# Reshaping a helical minibinder against a methylmalonyl-CoA mutase subunit

The starting design is a 73-residue, four-helix minibinder with no reliable placement on its target, a methylmalonyl-CoA mutase subunit or one domain of it. All structures and binding outcomes here are predictions from modeled interfaces, not measurements.

Target sequence: MAQKTIHRIKILVAKLGLDGHDRGALVLCQAFRDAGMEVIYSGLFATPTRIAKIVEDEDVDAVALSLLNGAHLTLFPRVVKELKKKGIRDVLIVGGGVIPEDDKKPLEKAGITGNFGPGTTLSTIVNHISKNVRKLRRK

Starting design: MTLEEWSDKFLGFLVFMGQFFPLYEYYMRYMRTGDAEELLRAIERAAEEAGRYDEYAFRLLEEFARNLRELAQ

Backbone model:
């Protein structure tokens, strides 16, 4: 067996905008903790500016953006913009919510990955984060 | 279907369908005790309620209940 180097992934789970549906985010937080990640939860109604501040202050590896009200084409790219303003480039940004298939390419072009919707398993989300944070950590 | 596979899908459903979050407590009890009865009944009640206004949720909850019954046999 090869010896594993365990680097704990620190992830921010963020509820953007005026979306008051936080209970699914709590399930997601627990799944990430069960996978060995360190989890920070933004609370409800996080703004892109607030999210970028938390990312800066906590030096997170990934941000999981959760939005169930359809504003993802506006709000998710604003998070990327705020991170770029702070010079932060090595953070995985993962989108989730009710995201139509046609919206996924624009989101990916804007730097938001995954863009998971209803029907996605927890393991799919967890594996996406683990794989892609590892890729980002390669220097 | 294994319990791990069932759980993976069920918890994913709860992430995106937050109005059904009360089912999470029943799920955690099932994991602790090995007794699926309370969870199965809770899913069935949720499905009956959802059947009045949310066909997507109704179909998923019925499937979860069906598959959980098979696991408990």
């Amino acid at each position: 067996m090869a010896q594993k180097t365990i680097h704990r992934i620190k992830i921010l789970v963020a509820k953007l905008g005026l979306d008051g549906h936080d209970r699914g985010a709590l399930v997601l937080c627990q799944a990430f903790r069960d996978a060995g990640m360190e989890v920070i939860y933004s609370g409800l109604f996080a703004t892109p500016t607030r999210i970028a501040k938390i990312v800066e202050d906590e030096d997170v590896d990934a941000v999981a953006l959760s939005l169930l009200n359809g504003a993802h084409l506006t709000l998710f790219p604003r998070v990327v913009k705020e991170l770029k303003k702070k010079g932060i480039r090595d953070v995985l940004i993962v989108g989730g919510g009710v995201i139509p298939e046609d919206d996924k390419k624009p989101l990916e072009k804007a730097g938001i990955t995954g863009n998971f919707g209803p029907g996605t398993t927890l393991s799919t989300i967890v594996n996406h984060i683990s794989k892609n944070v590892r890729k980002l950590r390669r220097k | 279907m294994t319990l791990e596979e069932w759980s993976d899908k069920f918890l994913g459903f709860l992430v995106f369908m937050g109005q059904f979050f009360p089912l999470y407590e029943y799920y955690m009890r099932y994991m602790r005790t090995g007794d699926a009865e309370e969870l199965l009944r809770a899913i069935e009640r949720a499905a009956e309620e959802a059947g009045r206004y949310d066909e997507y949720a109704f179909r998923l909850l019925e499937e979860f209940a069906r598959n959980l019954r098979e696991l408990a046999q």

Every mutation is in the binder. Each variant is built on and compared with the working design, the best so far, which is initially the starting sequence.

## p.Leu14His, p.Val15Phe and p.Phe16Leu

Relative to the working design, p.Leu14His, p.Val15Phe and p.Phe16Leu are predicted to disfavor complex formation. They add polarity to helix 1 and shift its phenyl ring from position 16 to 15. Neither version docks convincingly, so contacts cannot explain the difference.

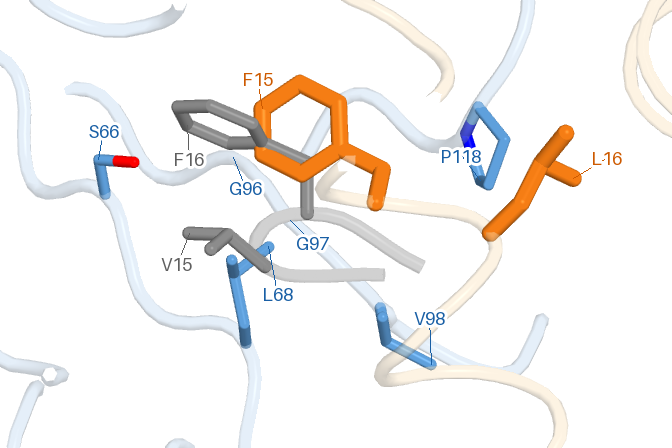
p.Phe16Leu and p.Val15Phe (old side chains gray, new orange) near target Leu68, Gly97 and Pro118 (blue), with the old binder laid onto the new pose. Only one of the repeated predictions is pictured each time, with dashes for its possible hydrogen bonds; the description keeps to bonds found in a majority of the models.

## p.Leu14Phe and p.Tyr56Trp

Together, p.Leu14Phe and p.Tyr56Trp leave a weaker predicted binder. Larger aromatics on helices 1 and 4 offer more surface to bury, but no definite interface emerges, and both are dropped.

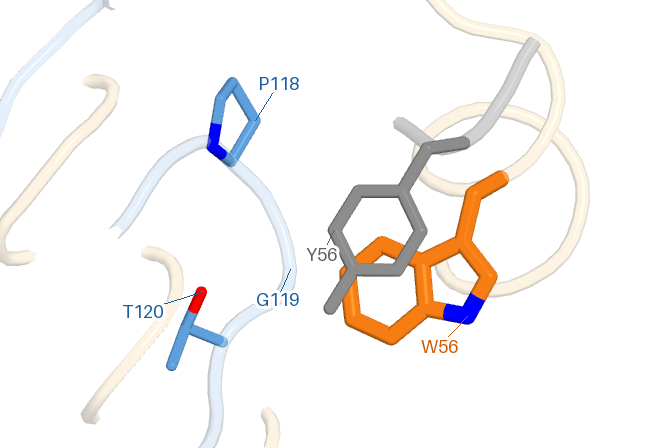
p.Tyr56Trp near target Pro118, Gly119 and Thr120, with the old binder superposed on the new pose.

## p.Asp8Ser and p.Leu11Tyr

The model suggests that p.Asp8Ser and p.Leu11Tyr are unfavorable to binding. Helix 1 loses a negative charge and trades an aliphatic side chain for a phenol, while its placement stays uncertain.

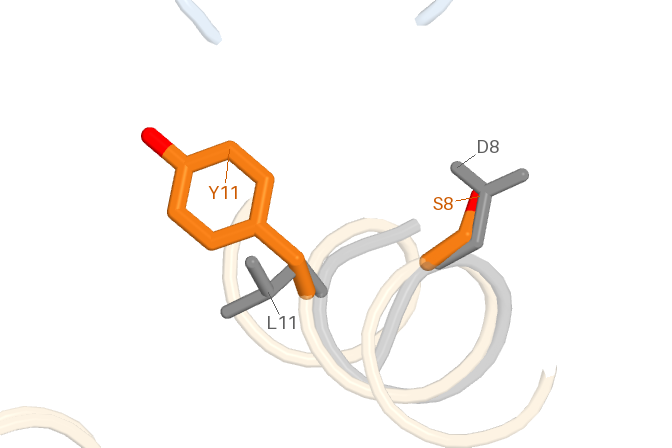
p.Asp8Ser and p.Leu11Tyr, with the old binder overlaid on the new pose and no target residue close enough to draw.

## p.Lys9Glu and p.Val15Arg

Compared with the working design, p.Lys9Glu and p.Val15Arg are expected to hinder association. One reverses a charge on helix 1, and the other adds a guanidinium, generally costly to bury. Without a dependable pose, neither can be blamed.

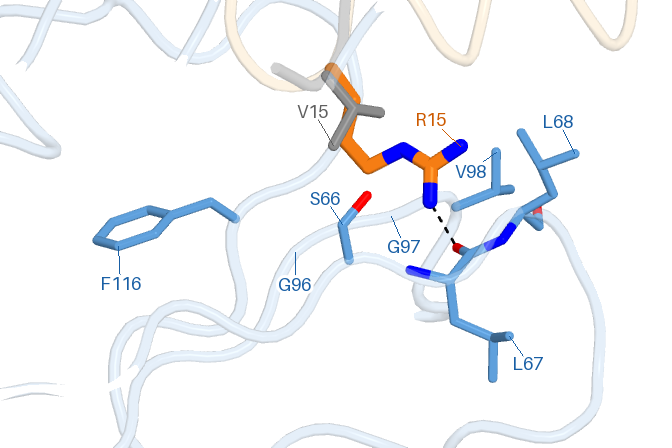
p.Val15Arg near target Ser66, Leu68 and Phe116, with the old binder aligned to the new pose.

## p.Asp8Tyr and p.Phe16Trp

The pair p.Asp8Tyr and p.Phe16Trp gives a poorer computed binder. Helix 1 becomes more aromatic and less acidic without settling onto the target, so the starting sequence stays.

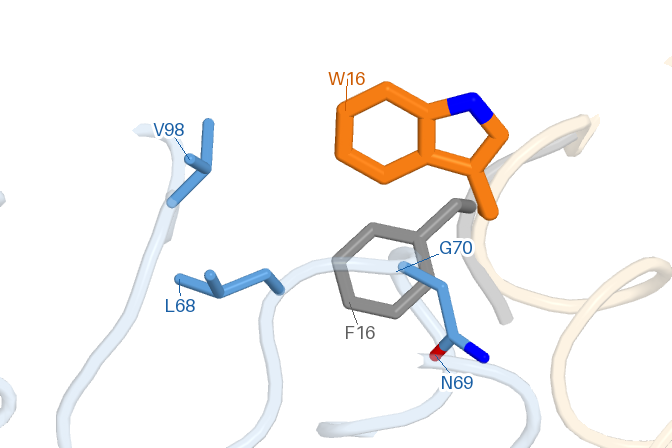
p.Phe16Trp near target Leu68, Asn69 and Val98, with the old binder laid onto the new pose.

## p.Gly12Ile and p.Phe16Ile

Placed in the working design, p.Gly12Ile and p.Phe16Ile appear detrimental to predicted binding. They put β-branched side chains one turn apart on helix 1, but the orientation is too doubtful to say what these touch.

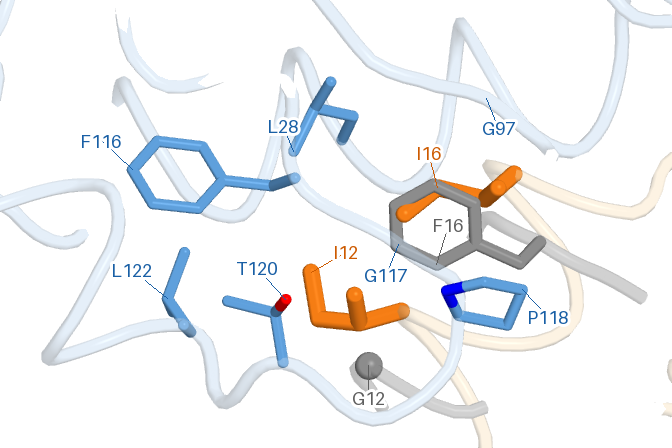
p.Phe16Ile and p.Gly12Ile with target Leu28, Phe116, Pro118 and Leu122.

## p.Asp8Leu and p.Phe16His

Against the working design, p.Asp8Leu and p.Phe16His are modeled as disfavoring the complex. Position 8 turns hydrophobic and position 16 more polar, and the binding mode remains unresolved.

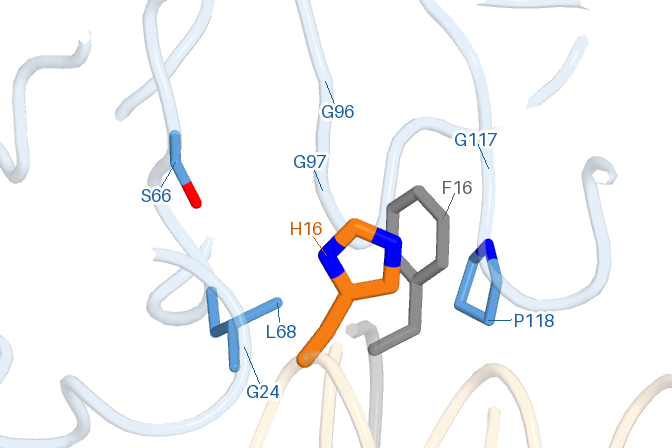
p.Phe16His with target Gly24, Leu68, Gly97 and Pro118.

## p.Val15Leu and p.Tyr24Trp

Combining p.Val15Leu and p.Tyr24Trp leaves the binder weaker in the prediction. Both enlarge a side chain while broadly keeping its character, on helices 1 and 2 respectively. No trustworthy contacts account for the decline.

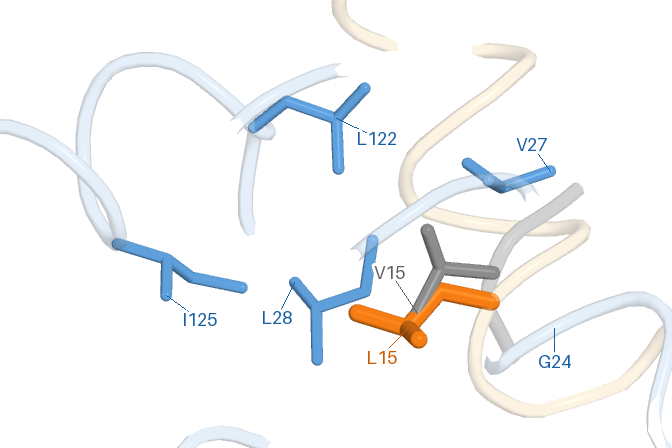
p.Val15Leu with target Gly24, Val27, Leu28 and Leu122.

## p.Val15Leu, p.Phe16Tyr and p.Phe21Trp

It seems that p.Val15Leu, p.Phe16Tyr and p.Phe21Trp are unfavorable to modeled binding. They add bulk on both sides of the binder's first loop, again without defining an interface, and are discarded.

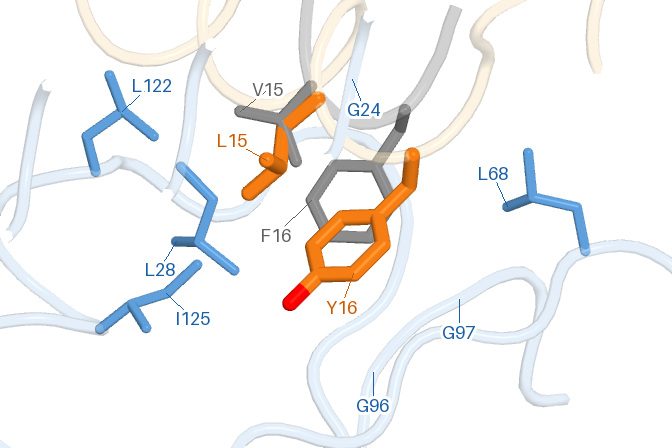
p.Phe16Tyr and p.Val15Leu with target Leu28, Leu68, Gly97 and Ile125.

## p.Phe16Trp and p.Tyr24Phe

Relative to the working design, p.Phe16Trp and p.Tyr24Phe are predicted to impair complex formation. The helix 1 ring grows and the helix 2 ring loses its hydroxyl. Docking is too ambiguous to show which matters.

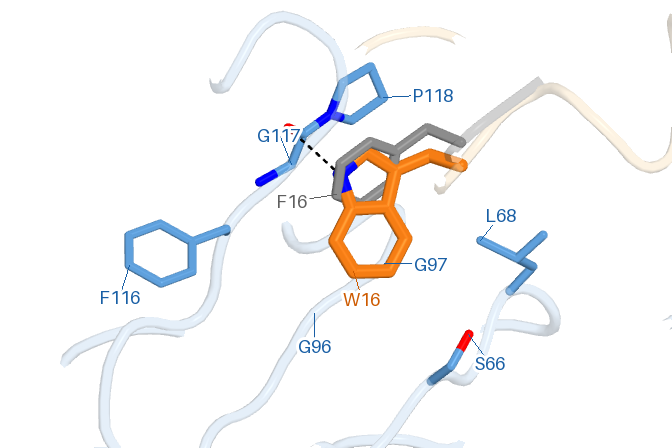
p.Phe16Trp with target Leu68, Gly96, Phe116 and Pro118.

## p.Val15Leu and p.Phe16Arg

With p.Val15Leu and p.Phe16Arg, the design is expected to bind less well. A positive charge interrupts a hydrophobic stretch of helix 1, and no clear pose results. The working design is still the original.

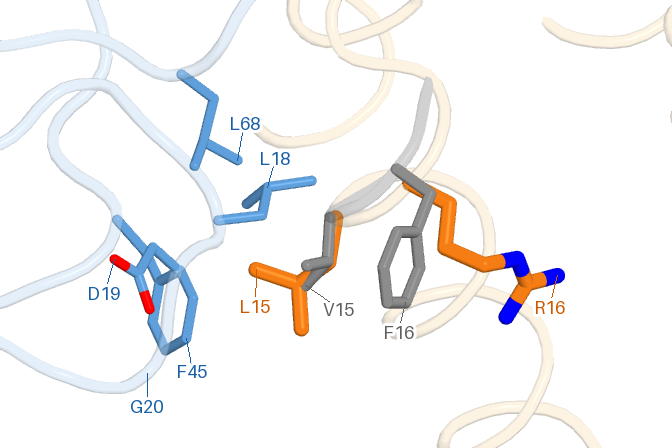
p.Phe16Arg and p.Val15Leu near target Asp19, Phe45 and Leu68, with the old binder superposed on the new pose.

## p.Leu14Lys and p.Phe21Tyr

Introducing p.Leu14Lys and p.Phe21Tyr appears to lower predicted affinity. Both add polarity near the binder's first loop, but there is no settled interface to interpret, and neither is kept.

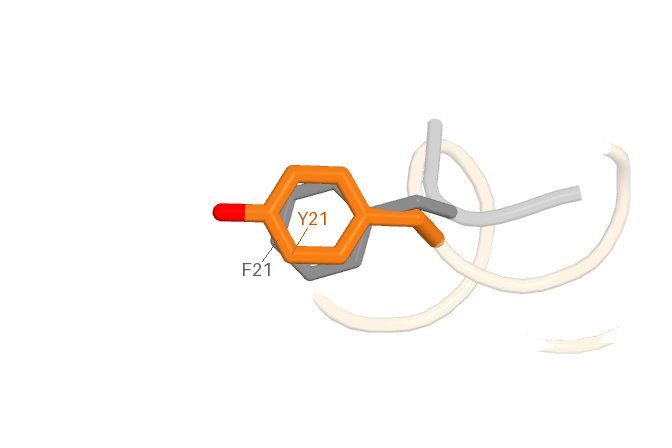
p.Phe21Tyr, with the old binder overlaid on the new pose and no target residue within drawing range.

## p.Gly18Pro and p.Phe21Asp

Compared with the working design, p.Gly18Pro and p.Phe21Asp are predicted to favor complex formation. The binder now takes a well-defined position: its loop residue Pro18 rests against target His21 and Leu68, and its Asp21, on helix 2, lies against target Arg23.

Proline restricts a backbone that glycine leaves flexible, so it may preorganize the loop. Aspartate plausibly suits the arginine's positive charge, although the modeled contact is packing rather than a salt bridge. Their contributions cannot be separated, and both are carried forward.

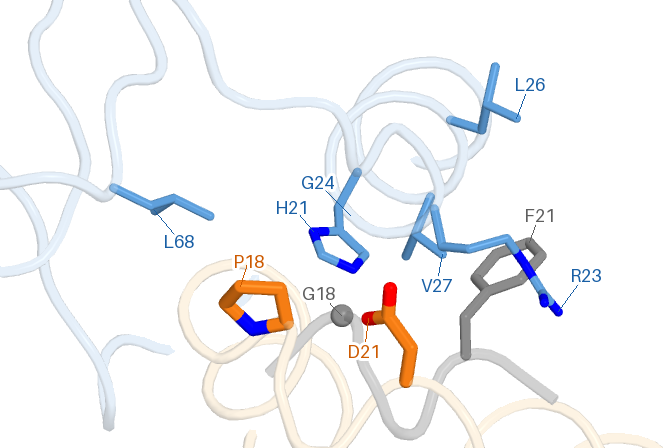
p.Phe21Asp and p.Gly18Pro with target His21, Arg23 and Leu68.

## p.Gly12Ala and p.Gln73Arg

Adding p.Gly12Ala and p.Gln73Arg makes a stronger predicted binder. Binder Gly12 only grazes target Gly119, Thr120 and Leu122, whereas Ala12 nestles against target Thr120, Thr121 and Leu122. The methyl may fill a small gap while steadying helix 1. The binder's terminal residue 73 has no persistent partner in either form, making alanine the likelier, though unproven, cause.

Elsewhere, binder Val15 loses contact with target Leu122, and binder Tyr56 trades a hydrogen bond to the target Pro118 backbone for packing against that residue. Both mutations stay.

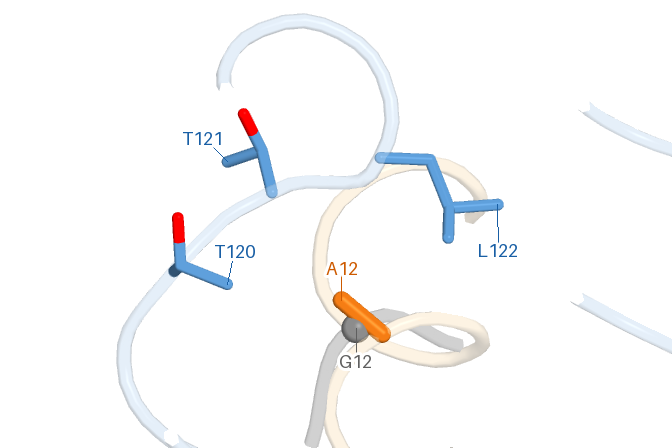
p.Gly12Ala with target Thr120, Thr121 and Leu122.

## p.Trp6Phe, p.Lys9Arg and p.Tyr30Phe

In the working design, p.Trp6Phe, p.Lys9Arg and p.Tyr30Phe seem favorable to computed binding. On helix 1, binder Arg9 leans on target Thr121 just as the lysine does. Binder positions 6 and 30, on helices 1 and 2, make no lasting target contact before or after. The contacts do not explain this gain, and all three conservative changes are retained.

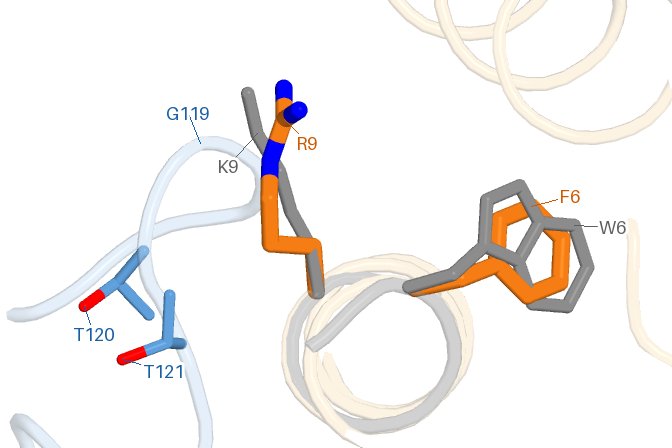
p.Lys9Arg and p.Trp6Phe with target Gly119, Thr120 and Thr121.

## p.Asp8Leu and p.Ala12Trp

Relative to the working design, p.Asp8Leu and p.Ala12Trp are predicted to disfavor the complex severely, and the defined pose disappears. Beforehand, binder Asp8 sits against target Thr121, Leu122 and Ser123, hydrogen bonding to the backbone of the latter two and to the serine side chain.

That resembles a carboxylate capping the start of a target helix, a role leucine cannot play. Tryptophan, meanwhile, probably overfills the space binder Ala12 occupies against target residues 120 to 122. Either could be responsible, and neither is kept.

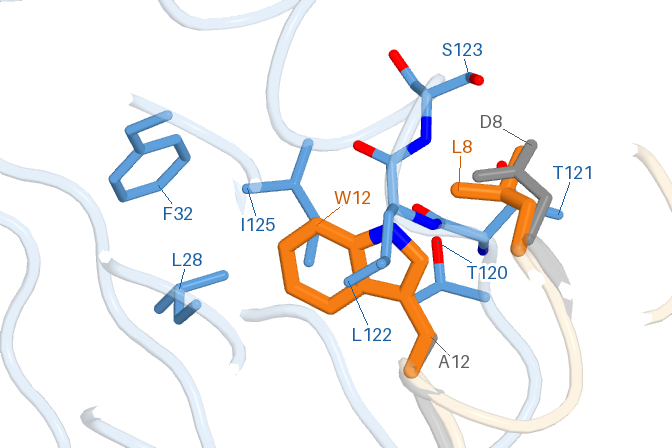
p.Ala12Trp and p.Asp8Leu near target Thr120, Thr121, Leu122 and Ser123, with the variant laid onto the earlier design's pose.

## p.Ala12Ser, p.Gly51Ala and p.Tyr56Gln

Together, p.Ala12Ser, p.Gly51Ala and p.Tyr56Gln leave a much weaker predicted binder. Binder Ser12 still meets target Thr121 and Leu122, but exchanges packing against target Thr120 for a hydrogen bond to its backbone. Binder Gln56 stays on target Pro118 while losing the tyrosine's hydrogen bond to the target Gly119 backbone. Position 51, in binder helix 3, remains unengaged.

Binder Asp8 also loses its packing against target Thr121, and binder Glu25 its salt bridge to target Arg23. The serine's new bond may not repay desolvating its hydroxyl, but the cause is not isolated. The set is discarded.

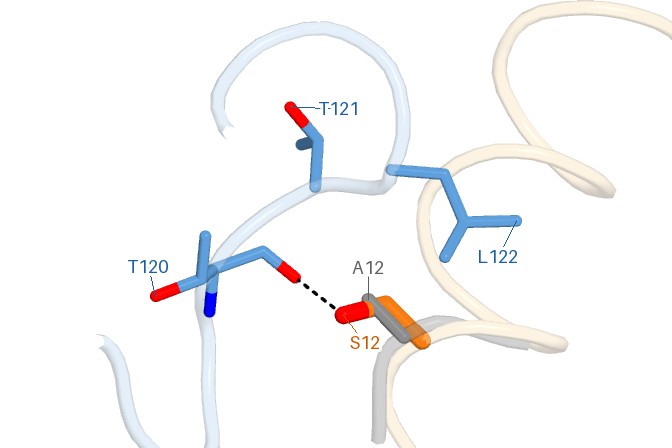
p.Ala12Ser with target Thr120, Thr121 and Leu122.

## p.Leu14Phe and p.Tyr56Thr

The model suggests that p.Leu14Phe and p.Tyr56Thr are favorable to binding. Binder Leu14 merely brushes target Gly24, whereas Phe14 lies against target Arg23, whose long chain and flat guanidinium can suit an aromatic ring. Binder Thr56 keeps contact with target Pro118 but gives up the bond to target Gly119, so that bond alone seems unlikely to explain the previous variant.

The gain comes despite binder Asp8 losing packing against target Thr121 and Leu122, and binder Ala12 against target Thr120. Since Phe14 fares worse alongside Trp56 in the starting binder, its value may depend on context. Both mutations join the working design.

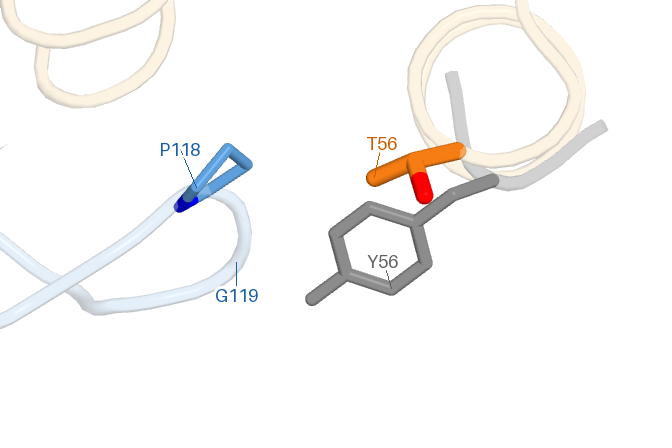
p.Tyr56Thr with target Pro118 and Gly119.

## p.Leu11Phe and p.Tyr24Val

Against the working design, p.Leu11Phe and p.Tyr24Val are expected to hinder association greatly, and the binder can no longer be placed reliably. Before the change, binder Leu11 meets target Leu122, and binder Tyr24 spans target Arg23 and Val27. A rigid ring may crowd the first contact, while valine may be too short for the second. Both mutations are dropped.

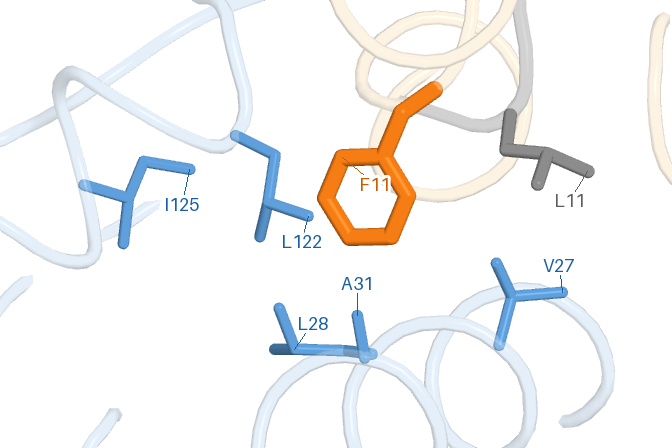
p.Leu11Phe with target Val27, Leu28, Leu122 and Ile125.

## The resulting design and what the target asks of it

The best design overall carries p.Trp6Phe, p.Lys9Arg, p.Gly12Ala, p.Leu14Phe, p.Gly18Pro, p.Phe21Asp, p.Tyr30Phe, p.Tyr56Thr and p.Gln73Arg. It is predicted to bind far better than the start, through a confidently modeled interface.

Final design: MTLEEFSDRFLAFFVFMPQFDPLYEYYMRFMRTGDAEELLRAIERAAEEAGRYDETAFRLLEEFARNLRELAR

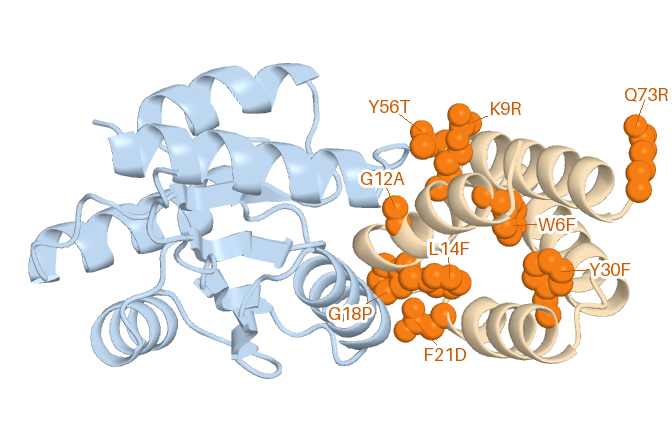
The whole final complex, with the target pale blue, the binder pale orange and side chains that differ from the start as orange spheres.

The predictions favor a largely hydrophobic helix 1 with a polar anchor, binder Asp8, hydrogen bonding to target Leu122 and Ser123. An aliphatic Leu11 and a small Ala12 on the binder meet target Leu122, while binder Val15 covers target Gly24 and Leu28. Binder Phe16 lays its ring against target Gly96, Gly97, Phe116, Gly117, Pro118, Thr120 and Ile125. Every replacement of that ring fares worse, though always alongside other mutations and before a pose is established.

Around target His21, Arg23, Val27 and Leu68, the models prefer a binder with a rigid Pro18, an acidic Asp21 and aromatics at 14 and 24. Binder Met17, Thr56 and Leu60 supply packing around target Pro118, with no apparent need for a ring at 56.

The predictions argue against removing the carboxylate at binder position 8, putting bulk or polarity at 12, introducing an aromatic at 11 or shortening 24. Each warning comes from combined mutations, so it is firmer for the combination than for any single position.